# Mutating a minibinder against an importin N-terminal domain-containing protein

The target is an importin N-terminal domain-containing protein from fabids.

Target sequence: MAAEKLRDLSQPIDVALLDATVAAFYGTGSKEERTAADQILRDLQNNPDMWLQVMHILQNTKNLNTKFFALQVLERVIKYRWNALPME

Starting binder: DSSSEIAAVLEFLRRLLAVMGISSEEVRREIREAVREWQRARKKDKAKARRAIRRLILRVIKIFFSALRRSAGGDVDHLEERLEKFKARLLD

Structure prediction before any mutation:
Amino acid sequence: MAAEKLRDLSQPIDVALLDATVAAFYGTGSKEERTAADQILRDLQNNPDMWLQVMHILQNTKNLNTKFFALQVLERVIKYRWNALPME
Amino acid sequence: DSSSEIAAVLEFLRRLLAVMGISSEEVRREIREAVREWQRARKKDKAKARRAIRRLILRVIKIFFSALRRSAGGDVDHLEERLEKFKARLLD
């Protein structure tokens, strides 16, 4: 799966590729495909900079599951990383 | 200036309401009041204000999830199950 480019957050995330990765996780493909997609999505949510992409994702996707994923990223940051956010 | 940064997060949230198609003057008013309260808070009161803002943001995020579930139509239970699986994986 070519979705490994999603891990590079130095540029705006490729939303079409993200949509495909989310669809693979929720889809009926092989266990290997779903597991690979799951790992990529978890790596994204564990990246402390991912929350900065949420507005871009929500503005550029029509996929409901992708919107759920983006909101989960935002919720996780606020719940568990709020005090670590930049306060400069 | 920490008051600029919190205000920027709250403005991000206000813009996100529009992106999600949520029209609520009550929520917008609460966000505006939170911005004012944060900007006026003295240094010793900022920790309390930061906690209150966290609670507001989490409540608004819950509204976002509810709106998204409504747009999913009759597949609400399936989406809730998927949401719980993602949350469990993120918290381990």

All structures and binding effects here are computed, and however plausible, none has been measured.

## Step 1

Q: In the starting binder, R15 (helix 1) grazes target M55, while I53 and S71 (helix 3) respectively rest on target W82 and brush target L64. What does R15→Q/I53→L/S71→A do?

A: Predicted binding is reduced. Q15 lies against target M55, L53 keeps W82 and A71 makes no lasting contact. Binder S2 and I6 lose target M87 and W82, which may contribute. The starting design remains the parent sequence, the best so far.

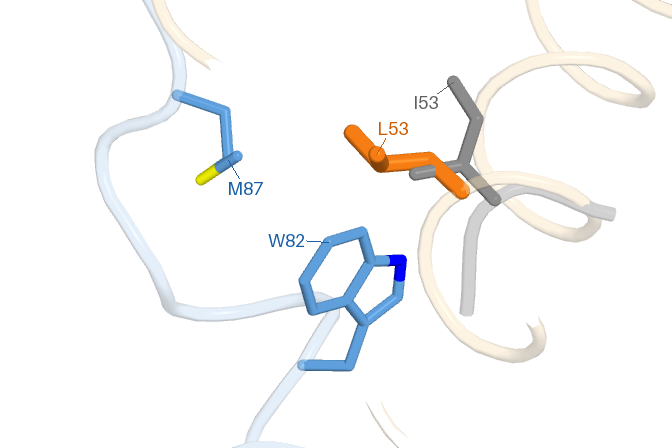
I53→L near target W82 and M87, with the old side chain gray, the new one orange and target residues blue. Only one of the repeated predictions is pictured each time, with dashes for its possible hydrogen bonds; the text goes by what most predictions agree on, which may be fewer bonds.

## Step 2

Q: Binder R15 grazes target M55. On helix 3, F64 touches target L71, and L68 meets target L64, K67 and F68. How does R15→Y/F64→S/L68→F fare?

A: It comes out far behind in the prediction, with no reliable placement. Serine may leave a hydrophobic gap, or the new rings may crowd their neighbors. The parent sequence stays.

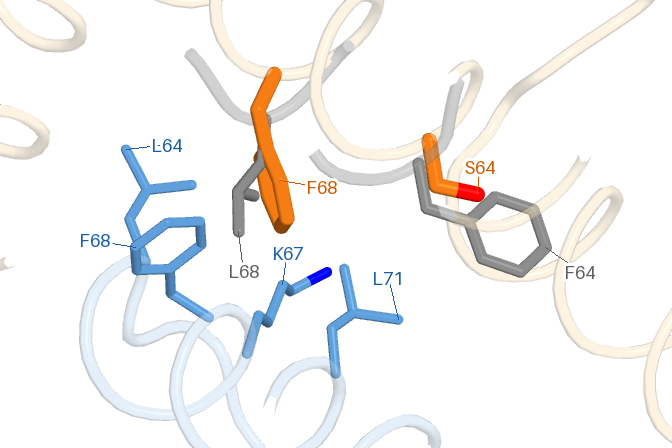
Binder L68→F and F64→S near target L64, K67, F68 and L71.

## Step 3

Q: Binder R50 (helix 3) hydrogen-bonds to target W82 and N83 and touches M87. On helix 4, L79 meets target F68 and L90 meets target Q45. What follows from R50→G/L79→I/L90→V?

A: Computed binding goes down, so the set is dropped. I79 and V90 keep their partners, and V90 adds a backbone hydrogen bond to target R76. G50 only skims W82, so losing arginine's bonds is a plausible cost.

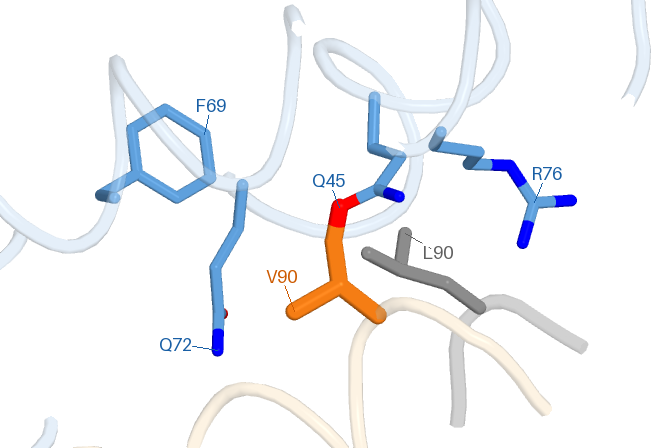
L90→V near target Q45, F69, Q72 and R76.

## Step 4

Q: Binder D1, at the chain's tip, brushes target M87 and E88. F12 (helix 1) touches target M55 and L74, and F65 (helix 3) spans target F68, L71, Q72 and E75. What about D1→S/F12→L/F65→A?

A: Predicted affinity is lower, and the parent sequence stands. S1 has no stable partner, L12 keeps only target M55, and A65 scarcely reaches target F68 and L71. Removing both rings probably leaves hydrophobic surface uncovered.

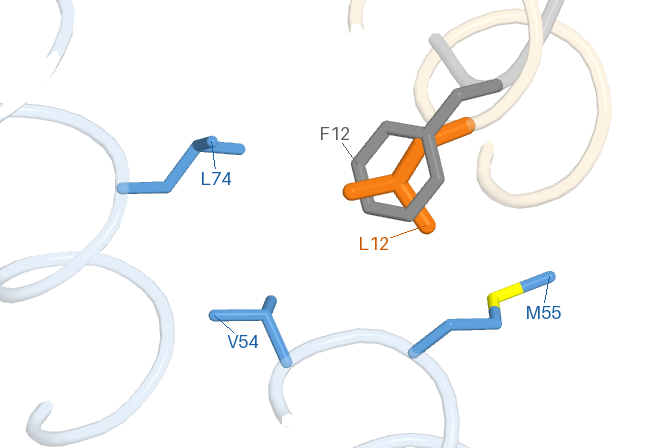
F12→L near target V54, M55 and L74.

## Step 5

Q: Binder V19 (helix 1) sits against target M55, L58 and Q59. I31 (helix 2) and K62 (helix 3) have no regular target partner. What does V19→A/I31→A/K62→I do?

A: Predicted binding is sharply reduced, and the set is discarded. Without a trustworthy modelled complex, contacts cannot explain why. The mutations away from the interface might disturb the binder's own fold.

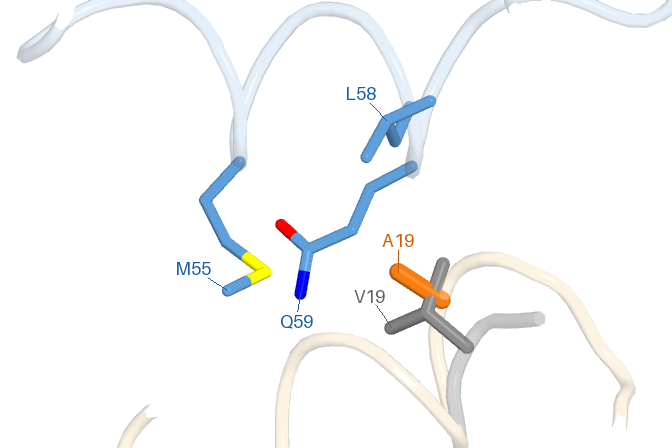
V19→A near target M55, L58 and Q59.

## Step 6

Q: Binder E5 (helix 1) touches target P86, I57 (helix 3) lies on target I78 and W82, and R82 (helix 4) grazes target Y26 and N65. How does E5→K/I57→K/R82→Y fare?

A: It is predicted to destabilize the complex greatly and is not kept. The binder shifts: K5 hydrogen-bonds to the backbone of target N83, and Y82 touches target F68 and bonds to E75. K57 still faces I78 and W82, where its charge probably suits the nonpolar surface poorly.

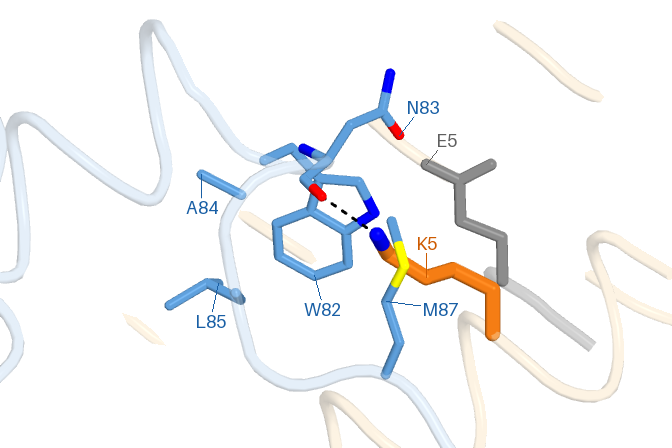
E5→K near target N83 and M87, with the old binder overlaid on the new pose.

## Step 7

Q: Binder D1 brushes target M87 and E88, L16 (helix 1) rests on target M55 and L58, and L83 (helix 4) touches target Q72, with a backbone hydrogen bond. What follows from D1→E/L16→R/L83→I?

A: Computed binding goes down steeply, and no dependable arrangement emerges. Burying arginine in a hydrophobic patch is a likely cost, though it is not tested alone. The parent sequence stays.

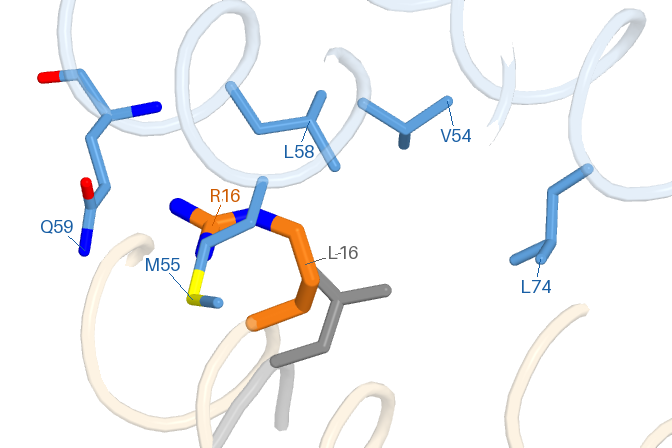
L16→R near target M55, L58 and L74.

## Step 8

Q: Binder D1 brushes target M87 and E88, S4 (helix 1) has no regular partner, and L79 touches target F68. What about D1→S/S4→G/L79→F?

A: It comes out ahead in the prediction and becomes the parent sequence. S1 and G4 make no lasting contact, and binder L16 loses target L58. F79 meets target F68, and an aromatic pairing may fit better than leucine or isoleucine, but no mutation can be credited individually.

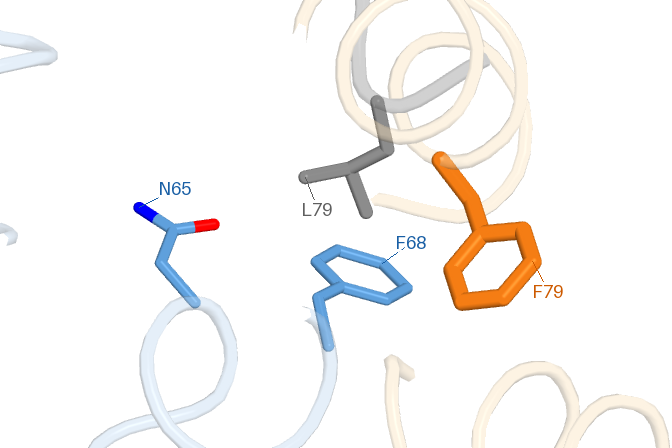
L79→F near target N65 and F68.

## Step 9

Q: Binder V19 touches target M55, L58 and Q59. The binder's own L58 (helix 3) lies on target I78 and K79, and its F64 on target L71. What does V19→A/L58→K/F64→L do?

A: Predicted affinity is much lower, so the set is dropped. Binder L64 keeps target L71, but A19 and K58 have no steady partners. Lysine at 58 gives up hydrophobic contact and may be repelled by target K79.

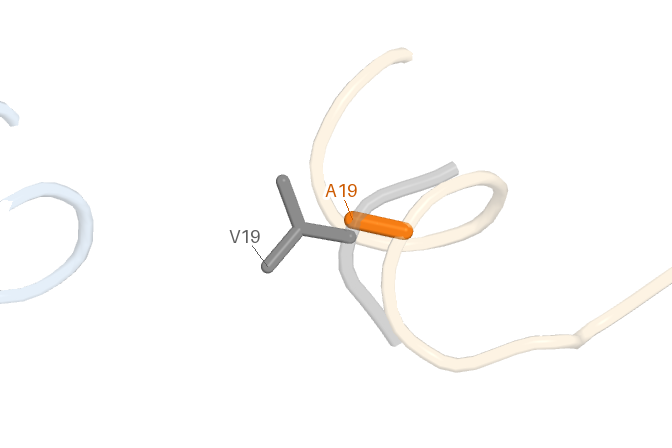
V19→A with the old binder overlaid on the new pose and no target residue near enough to draw.

## Step 10

Q: Binder A72 (helix 3) grazes target L64. On helix 4, F86 nestles against target F25, Y26 and F69, while R89 touches target F25 and forms a salt bridge with D38. How does A72→V/F86→Y/R89→Q fare?

A: Predicted binding is greatly reduced, leaving the parent sequence in place. V72 gains firmer contact with target L64, but Y86 trades the aromatic cluster for target Q72, and Q89 only brushes target R42. Losing the cluster and the salt bridge may loosen helix 4.

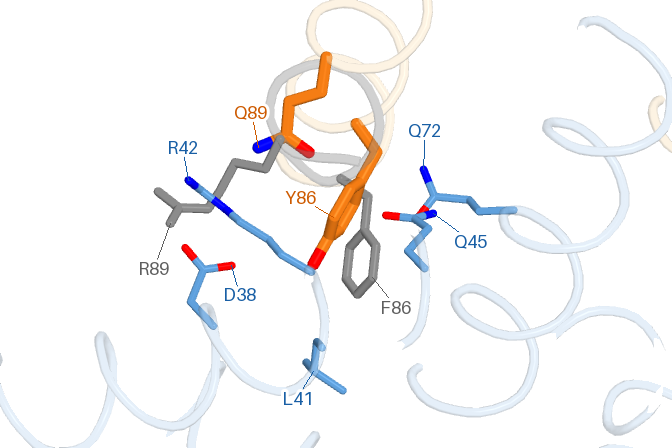
F86→Y and R89→Q near target D38, R42 and Q72, with the old binder overlaid on the new pose.

## Step 11

Q: Binder L16 touches target M55, R50 hydrogen-bonds to target W82 and L85, and I61 (helix 3) lies against target L74 and E75. What follows from L16→F/R50→N/I61→F?

A: The design falls far behind in the prediction, cannot be placed reliably and is discarded. The rings may overfill the interface, and asparagine lacks arginine's reach.

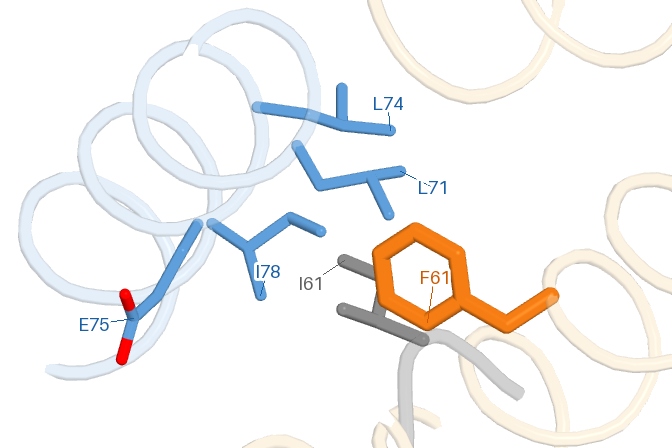
I61→F near target L71, L74, E75 and I78.

## Step 12

Q: On binder helix 1, E5 now touches target L85 and V9 touches target W51. Binder R82 hydrogen-bonds to target Y26 and N65 and rests on F68. What about E5→K/V9→E/R82→K?

A: Computed binding drops heavily, with no credible pose, and the parent sequence stays. Glutamate may be poorly accommodated beside target W51. E5→K also appears in step 6, but neither step isolates it.

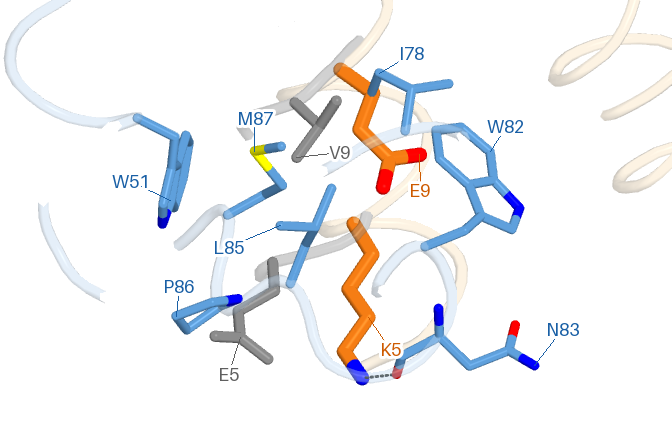
V9→E and E5→K near target W51, W82, L85 and M87.

## Step 13

Q: Binder V19 touches target M55, L58 and Q59, I53 rests on target W82, and F64 meets target L71. What does V19→A/I53→L/F64→L do?

A: Predicted binding is improved, making this the parent sequence. A19 retains target L58, L53 keeps W82 and binder L64 keeps L71. Binder F12 and L16 gain target L74 and M20 gains target L71, although I6 and V9 lose contacts and R50 loses its backbone bond to W82.

Smaller side chains at 19 and 64 may let helix 1 settle closer, but only in the right context. Step 9 shares both mutations, which points to L58→K as the likely liability there. I53→L also appears in the weaker step 1 design, so it is no assured gain.

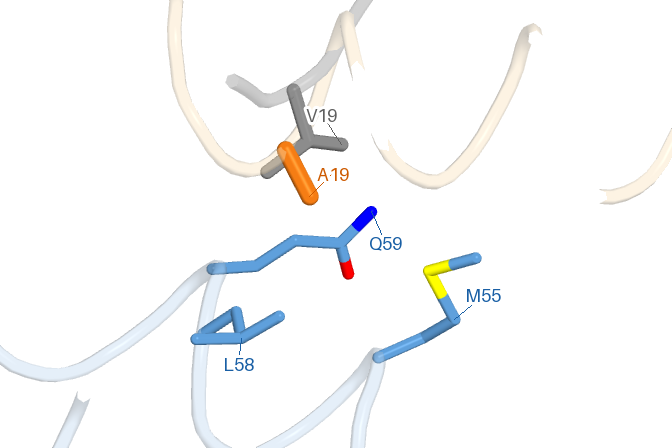
V19→A near target M55, L58 and Q59.

## Step 14

Q: Binder R15 now lies against target M55, L53 rests on target W82, and R89 has no regular partner. How does R15→Q/L53→R/R89→Y fare?

A: It is predicted to destabilize the complex and is not kept. Q15 retains target M55 and Y89 finds no partner. R53 leaves W82 to hydrogen-bond with the backbone of target E88, perhaps a poor exchange for hydrophobic contact. R15→Q, shared with step 1, could also contribute.

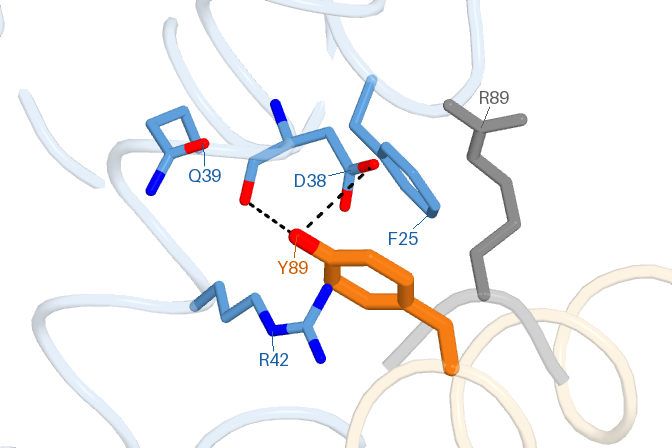
R89→Y near target F25, D38, Q39 and R42.

## Step 15

Q: Binder R50 now only skims target W82, N83 and M87. I61 touches target L74 and E75, and F86 touches target F25 and Y26. What follows from R50→Y/I61→F/F86→L?

A: Predicted affinity is far lower, with no convincing placement, so the parent sequence stands. This echoes step 11 and suggests crowding at 61, though both steps also replace R50.

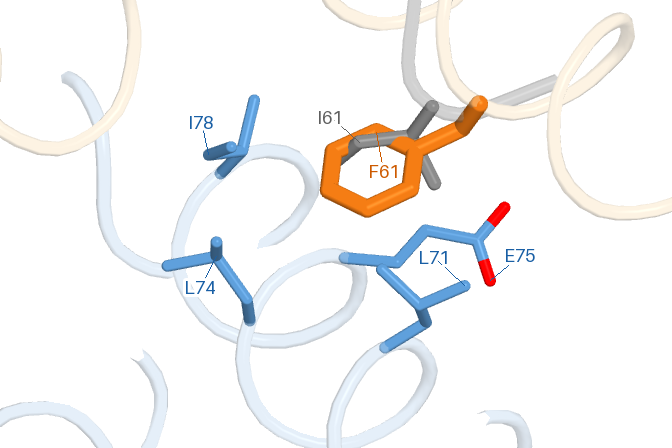
I61→F near target L71, L74, E75 and I78.

## Step 16

Q: Binder A8 (helix 1) brushes target M87 and E88, F12 touches target M55 and L74, and I57 lies on target I78 and W82. What about A8→L/F12→H/I57→F?

A: Computed binding goes down markedly, and the set is dropped. L8 has no lasting contact, F57 keeps its partners, and both H12 and binder L16 lose target L74. Polar histidine or the bulkier F57 may disrupt the hydrophobic fit.

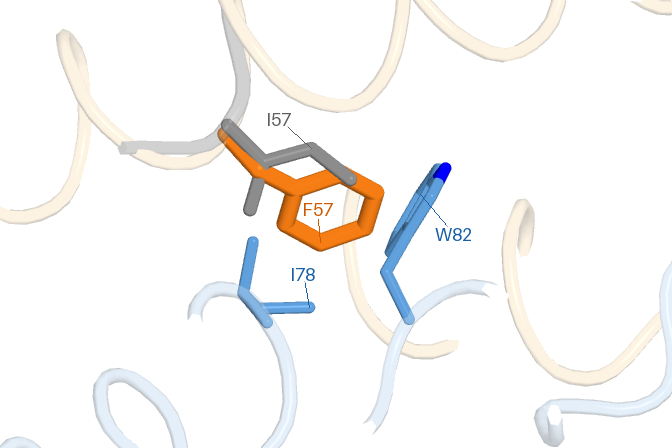
I57→F near target I78 and W82.

## The final design

The best design comes from step 13 and carries D1→S/S4→G/V19→A/I53→L/F64→L/L79→F. It comes out far ahead of the start in the prediction, with a confidently modelled interface.

Final binder: SSSGEIAAVLEFLRRLLAAMGISSEEVRREIREAVREWQRARKKDKAKARRALRRLILRVIKILFSALRRSAGGDVDHFEERLEKFKARLLD

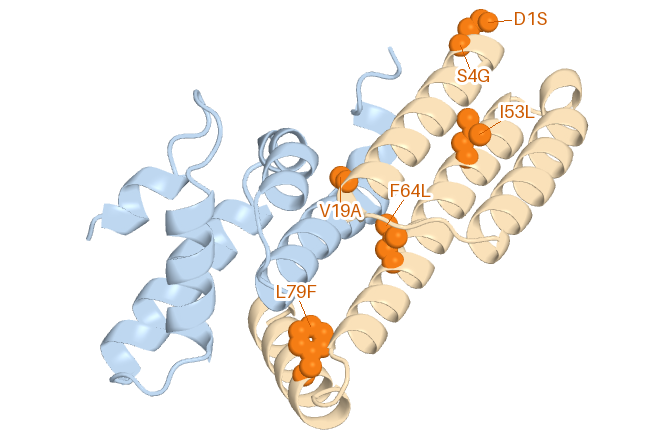
The final complex, target pale blue and binder pale orange, with side chains that differ from the start as orange spheres.

## What the target wants

The predictions favor a largely hydrophobic face, though grouped mutations make each position's preference an inference. On binder helix 3, aliphatic L53, I57, L58 and I61 cover target L74, I78 and W82, while R54 hydrogen-bonds to the backbone of target I78 and K79. Binder L64, aromatic F65 and L68 cover target F68 and L71.

On helix 1, nonpolar F12, L16 and M20 meet target M55, L58, L71 and L74, and small A19 fits when paired with binder L53 and L64. On helix 4, phenylalanine at 86 suits target F25 and Y26. Phenylalanine at 79 is carried forward but is not among the final design's firm contacts.

The predictions disfavor sets that put charge at binder positions 9, 16, 53, 57 or 58, add rings at 57 or 61, or replace phenylalanine at 12, 65 or 86.